The binder covers a mixed surface of helices and loops on a tetratricopeptide repeat protein from Gammaproteobacteria. The helices present nonpolar side chains among charged ones, while the loops contribute several aromatic rings.

Target sequence: MNSEELYKKAMELESKCEHKAAISTYKEIVKKSNDPRHFIAFGVCLQKCGHWKQSIEVLESGIALKPHYCEGDARLFLAKALFKSGKKGLAIKQWQHVSKMQPEYPSYESVQNEAKKMLAQNA

The binder is a nanobody, with three variable loops (CDR1 to CDR3) on a supporting framework.

Starting sequence: QWQLVESGGGLVQAGGSLRLSCTASGFTVSDYDMGWYRQTAGNEREWVAFISIILPTKYADSVKGRFTISRDNAKNTVYLQMNSLKPEDTAVYYCAAIDVGSTTYKTYWGQGTPVTVSS

This is the structural model for those sequences.
Amino acid sequence: MNSEELYKKAMELESKCEHKAAISTYKEIVKKSNDPRHFIAFGVCLQKCGHWKQSIEVLESGIALKPHYCEGDARLFLAKALFKSGKKGLAIKQWQHVSKMQPEYPSYESVQNEAKKMLAQNA
Amino acid sequence: QWQLVESGGGLVQAGGSLRLSCTASGFTVSDYDMGWYRQTAGNEREWVAFISIILPTKYADSVKGRFTISRDNAKNTVYLQMNSLKPEDTAVYYCAAIDVGSTTYKTYWGQGTPVTVSS
């Protein structure tokens, strides 16, 4: 299966709450893919299973691929994983970054507001 | 021939409900991130709700608890259920599909459906 077909399989597994099987599929996808979307989805799935440290690594990789879309969401999930891992200072840096992003995609307003909320609660 | 067609708009009294529909042709809605936006005269389009392949469903603060976005894959349709409507919800409502799975990153817009909420 190509990476897009595997990605649809992973989404189907997640819809059935089969997160461990989805993680196995995502591991196969990221061996073949340079699509930031695939890495971000993997990182989010890892958090559902409590794998915070691995989620940090995967989300950083996805962000490094310069996503045109959902970078703000990826950084919010990264901040959550950093915070859960006791790295509050790094989480604050992510929230600060998101709060200043100029979105081409209007959903960034939602992520900007969430980042500002987290800063108010923790900075 | 990628198209989005909104329907279900109209005139409704404050406190009432409407369900907007957005039916896609030329692509499958479950493969895209889908959103609802609204616009009043002289203002920019305002994001309302978002349903994603991988991200949590999201709502603008002004509509949380009153609006629900959903999709019906069998009908290739995305819905916006609008409850407890207020006069400030009066706008033209637009459906959008974002092609995040291709190198184009193209956004497809519907033509809009007007909603008027009378007091």

Numbering runs sequentially along each chain and follows no antibody scheme. Every structure here is computed, and every binding outcome is inferred from those models rather than measured. Each variant is compared with the baseline, the best design so far.

## Variant 1: I53W and K58Y

These two CDR2 swaps weaken predicted binding. In the baseline, binder I53 grazes target M11, and binder K58 forms a salt bridge with target D73. The variant has no reliable bound pose. Tyrosine cannot replace the positive charge and tryptophan adds considerable bulk, so either could be responsible.

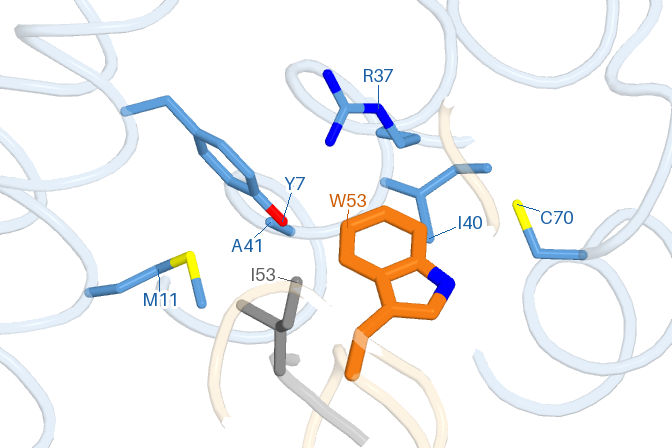
I53W near target M11, R37 and A41, with the old side chain gray, the new one orange and target residues blue. These views use one predicted model apiece and draw its polar contacts as dashes; the text goes by what most predictions agree on, which may be fewer bonds.

## Variant 2: I54V and Y105R

Predicted binding is weaker with I54V in CDR2 and Y105R in CDR3. Binder I54 originally rests against target A41, and binder Y105 against target H68. Shortening the first and exchanging the second's ring for a flexible cation may cost packing, but the new pose is too uncertain to tell.

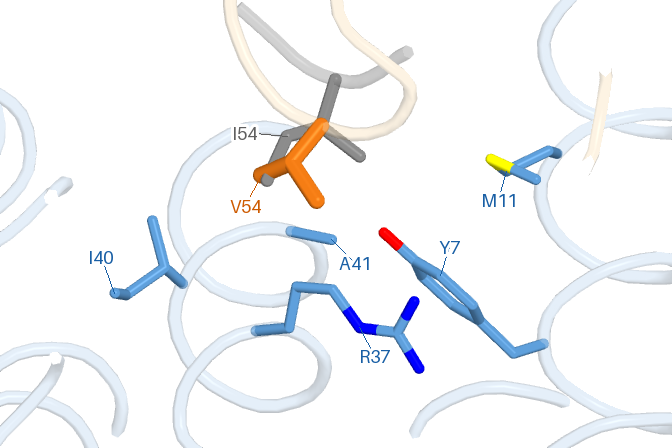
I54V beside target M11, I40 and A41.

## Variant 3: P56F and V100Y

Placing aromatic rings in CDR2 and CDR3 gives weaker predicted binding. Binder P56 lies against target F77 and binder V100 against target Y69, whereas the variant cannot be placed with confidence. Losing proline may loosen its loop, or either ring may crowd the interface.

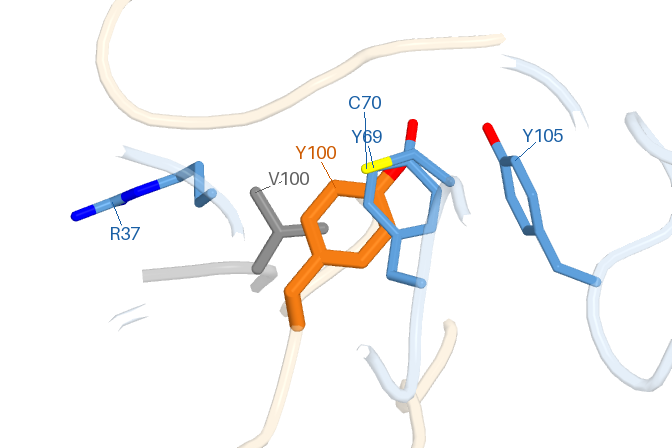
V100Y laid onto the baseline pose, near target R37 and Y69.

## Variant 4: I53V and Y105F

This pair trims a carbon and a hydroxyl, and predicted binding weakens. Binder I53 only brushes target M11, while binder Y105 leans on target H68. No dependable pose emerges afterward, and the old contacts do not explain why such conservative swaps matter.

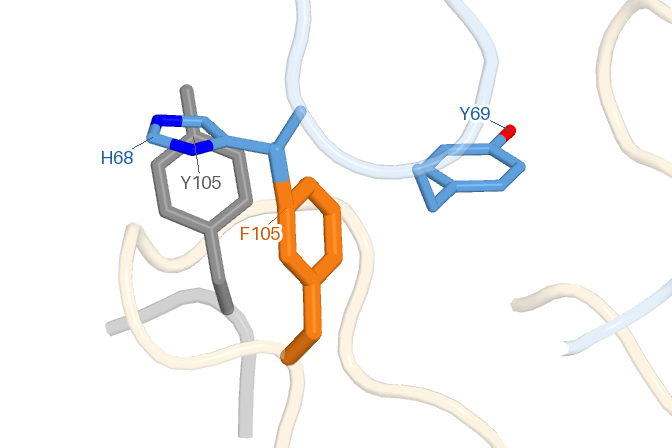
Binder Y105F beside target H68 and Y69.

## Variant 5: F50I

With F50I in CDR2, predicted binding is about the same. The phenylalanine skims target Y69; the isoleucine instead meets target Y105, and binder W47 gains contact with target P106. A smaller hydrophobic residue seems tolerable here, but the swap is not kept.

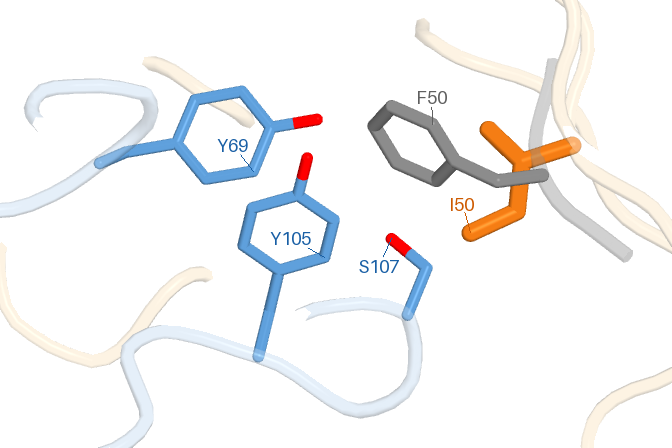
F50I among target Y69, Y105 and S107.

## Variant 6: L55Y

The single CDR2 swap L55Y makes predicted binding weaker. Leucine nestles against target C70 and D73, but with tyrosine the model finds no convincing placement. A long, rigid ring with a polar tip probably suits this space poorly.

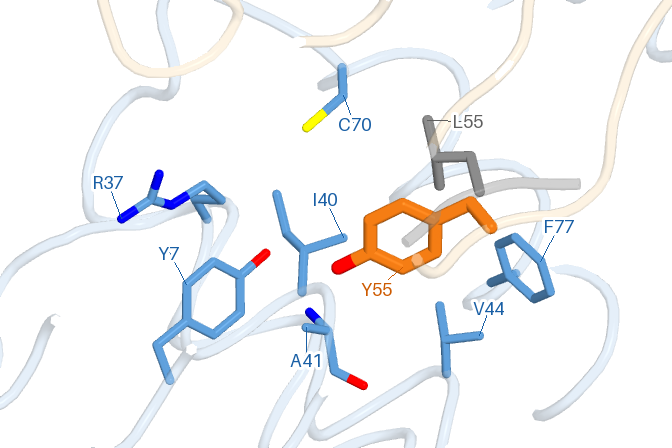
L55Y superimposed on the baseline pose, near target V44, C70 and F77.

## Variant 7: V29L, I54V and Y105R

Adding the CDR1 swap V29L to the pair from variant 2 again yields weaker predicted binding. Binder V29 has no lasting target contact. The pose is uncertain once more, so leucine apparently cannot offset changing the residues that face target A41 and H68.

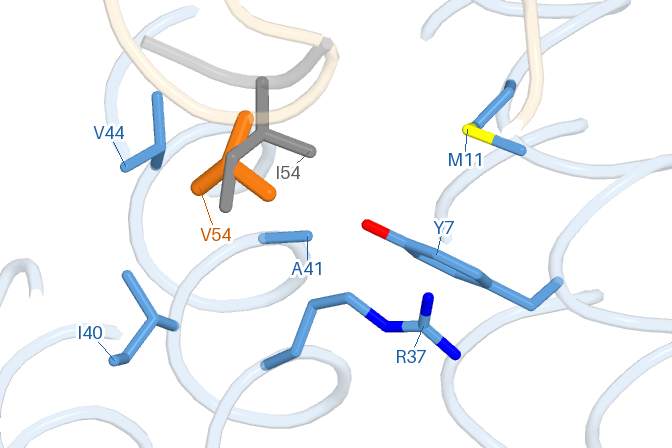
I54V with target M11, A41 and V44 nearby.

## Variant 8: D33Y

Predicted binding weakens when CDR1 takes D33Y. The aspartate both touches and hydrogen-bonds to target Y69, while the variant lacks a trustworthy pose. Tyrosine can also form hydrogen bonds, but its much longer reach likely spoils the geometry.

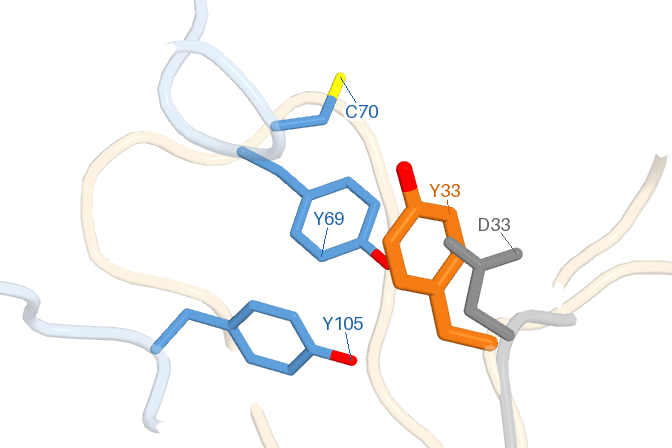
D33Y overlaid on the baseline pose, beside target Y69, C70 and Y105.

## Variant 9: T104E

The CDR3 swap T104E strengthens predicted binding and enters the baseline. Neither threonine nor glutamate holds a steady contact with the target, so the contacts offer no explanation. An indirect effect of charge or loop shape is possible.

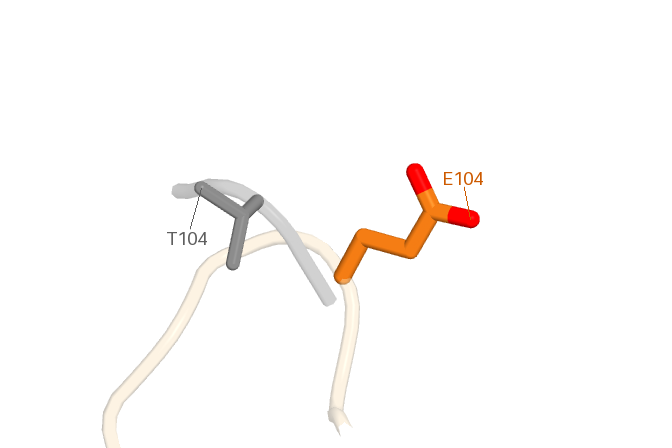
T104E, with no target residue close enough to draw.

## Variant 10: D31M and L55A

With D31M in CDR1 and L55A in CDR2, predicted binding is much stronger, and both carry forward. Binder D31, salt-bridged to target K8 at the start, hardly reaches it in the current baseline. Methionine lies against target K8, M11 and E12, plausibly because its flexible, nonpolar chain suits both another methionine and the carbon stems of charged residues. Binder A55 keeps contact with target D73 but gives up C70.

The pose also shifts. Hydrogen bonds appear from binder D33 to target Y105, binder Y37 to target Y108, and the binder G101 backbone to target H68. Meanwhile, binder W47 leaves target S110 and binder I54 leaves target V44. Neither swap can be credited alone.

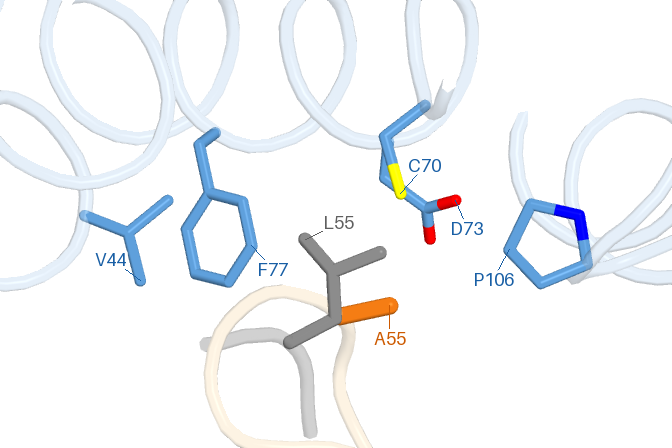
L55A near target C70, D73 and F77.

## Variant 11: K58N

Predicted binding is much weaker after K58N in CDR2. Lysine pairs with the charge of target D73 and rests on target S107. Asparagine is shorter and neutral, and no reliable pose remains. This isolated swap suggests that the salt bridge is an anchor, consistent with variant 1.

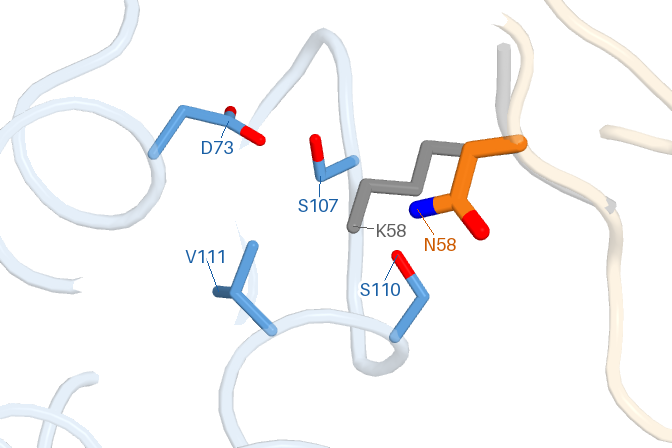
K58N placed on the baseline pose, near target D73 and S107.

## Variant 12: I53V, A55L and E104G

These three swaps produce stronger predicted binding and become part of the baseline. In CDR2, V53 retains contact with target M11, and the restored L55 reaches target C70 and F77 as well as D73. In CDR3, G104 only grazes target H68, as the glutamate does in the previous baseline.

Binder Y37 moves its hydrogen bond from target Y108 to target Y105, binder W47 regains target S110, and binder I54 meets target M11. Binder D33 loses its packing with target Y69 and its bond to target Y105. Leucine's fuller fit may explain the gain, but the swaps are not separated.

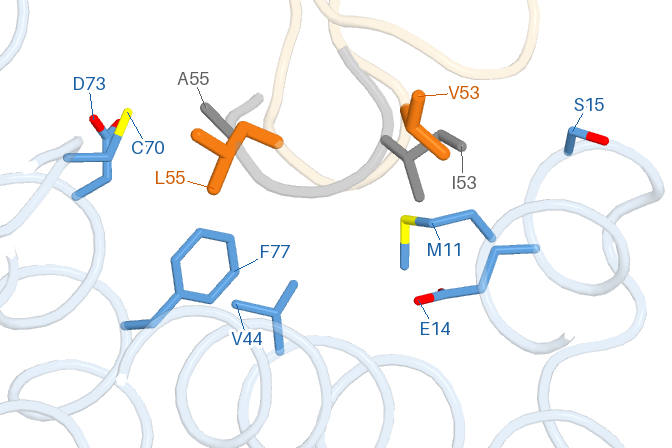
A55L and I53V with target M11, C70, D73 and F77.

## Variant 13: V100Y

On its own, V100Y in CDR3 leaves predicted binding much weaker. Both residues contact target R37 and Y69 and bond to R37 through their backbone. Elsewhere, binder S102 gains target D35 and binder Y105 gains target H68, but backbone hydrogen bonds from binder I54 to target K48 and binder G101 to target R37 disappear. Accommodating the ring may pull those bonds out of alignment.

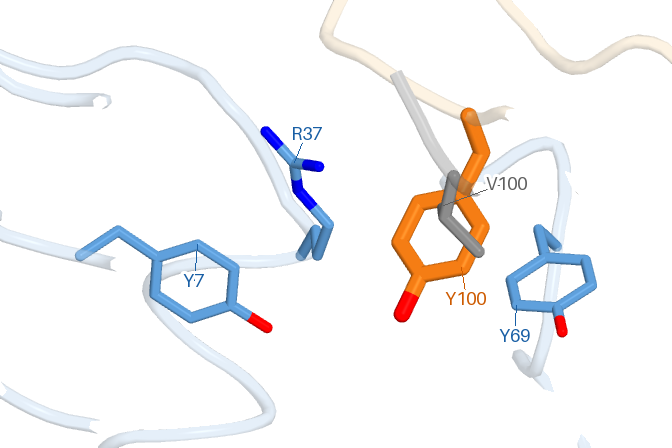
V100Y beside target Y7, R37 and Y69.

## Variant 14: I98W and V100M

This CDR3 pair leaves predicted binding essentially unchanged and is not retained. In a shifted pose, binder W98 keeps target Y69 but loses target Y105. Binder M100 adds target P36, P67 and H68 to its neighbours while giving up the backbone bond to target R37. CDR1 gains contacts with target Y7 and R37, but the binder loses some with target M11, E12 and S110. Gains and losses appear to cancel.

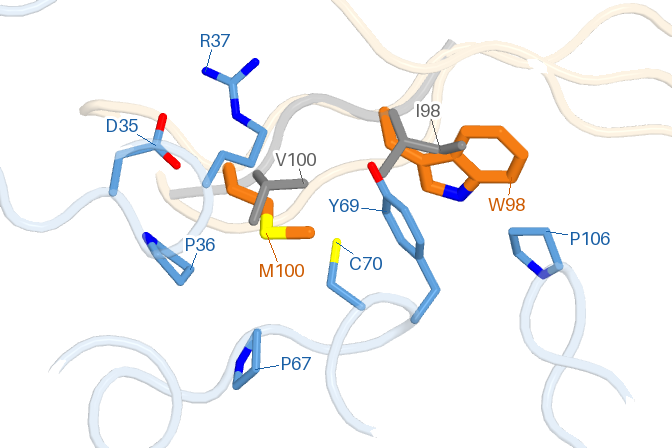
V100M and I98W near target P36, R37 and Y69, with the old binder laid onto the new pose.

## Variant 15: I54V, V100W and T107Y

Together these swaps weaken predicted binding, so the baseline stands. The pose moves, and in CDR2, V54 keeps target A41 but loses target M11 and the backbone bond to target K48. In CDR3, W100 spreads over target D35 to R37, P67 and H68, abandoning target Y69 and the backbone bond to R37. Binder Y107 scarcely reaches target Y105, against which threonine sits. New packing elsewhere, including binder D33 and F50 against target Y69, seems insufficient to compensate.

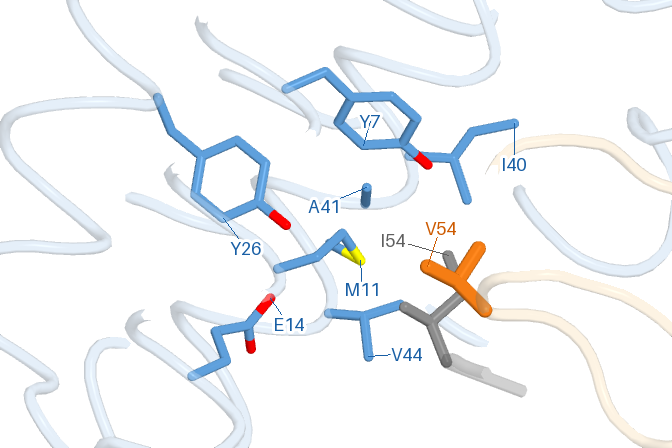
I54V among target M11, I40, A41 and V44.

## What the predictions favor

The best design is variant 12, with much stronger predicted binding than the start and a confidently modelled interface. Its net changes are D31M, I53V and T104G.

Final sequence: QWQLVESGGGLVQAGGSLRLSCTASGFTVSMYDMGWYRQTAGNEREWVAFISVILPTKYADSVKGRFTISRDNAKNTVYLQMNSLKPEDTAVYYCAAIDVGSTGYKTYWGQGTPVTVSS

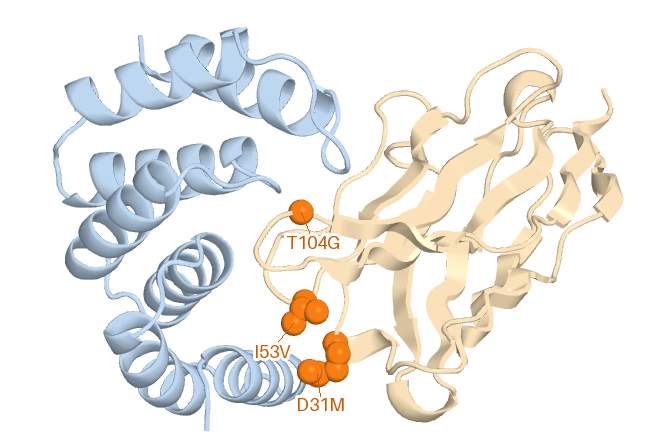
The final complex, with the target pale blue, the binder pale orange and side chains that differ from the start as orange spheres.

The predictions favor a binder with lysine at 58 to pair with target D73, and moderately sized nonpolar residues along the helices. Binder M31, V53 and I54 gather around target M11, while binder L55 and P56 cover target F77.

Against the target's loop tyrosines, the models favor a short hydrogen-bond acceptor at binder 33, framework aromatics at 37 and 47, and packing from binder I98, V100, Y105 and T107. Aliphatic I54 and V100 also accompany the binder's backbone bonds to target K48 and R37.

The swaps to avoid are those that remove the charge at binder 58 or put tyrosine at 33, 55 or 100. On this surface, extra bulk and additional contacts are not predicted to help when they come at the expense of backbone hydrogen bonds.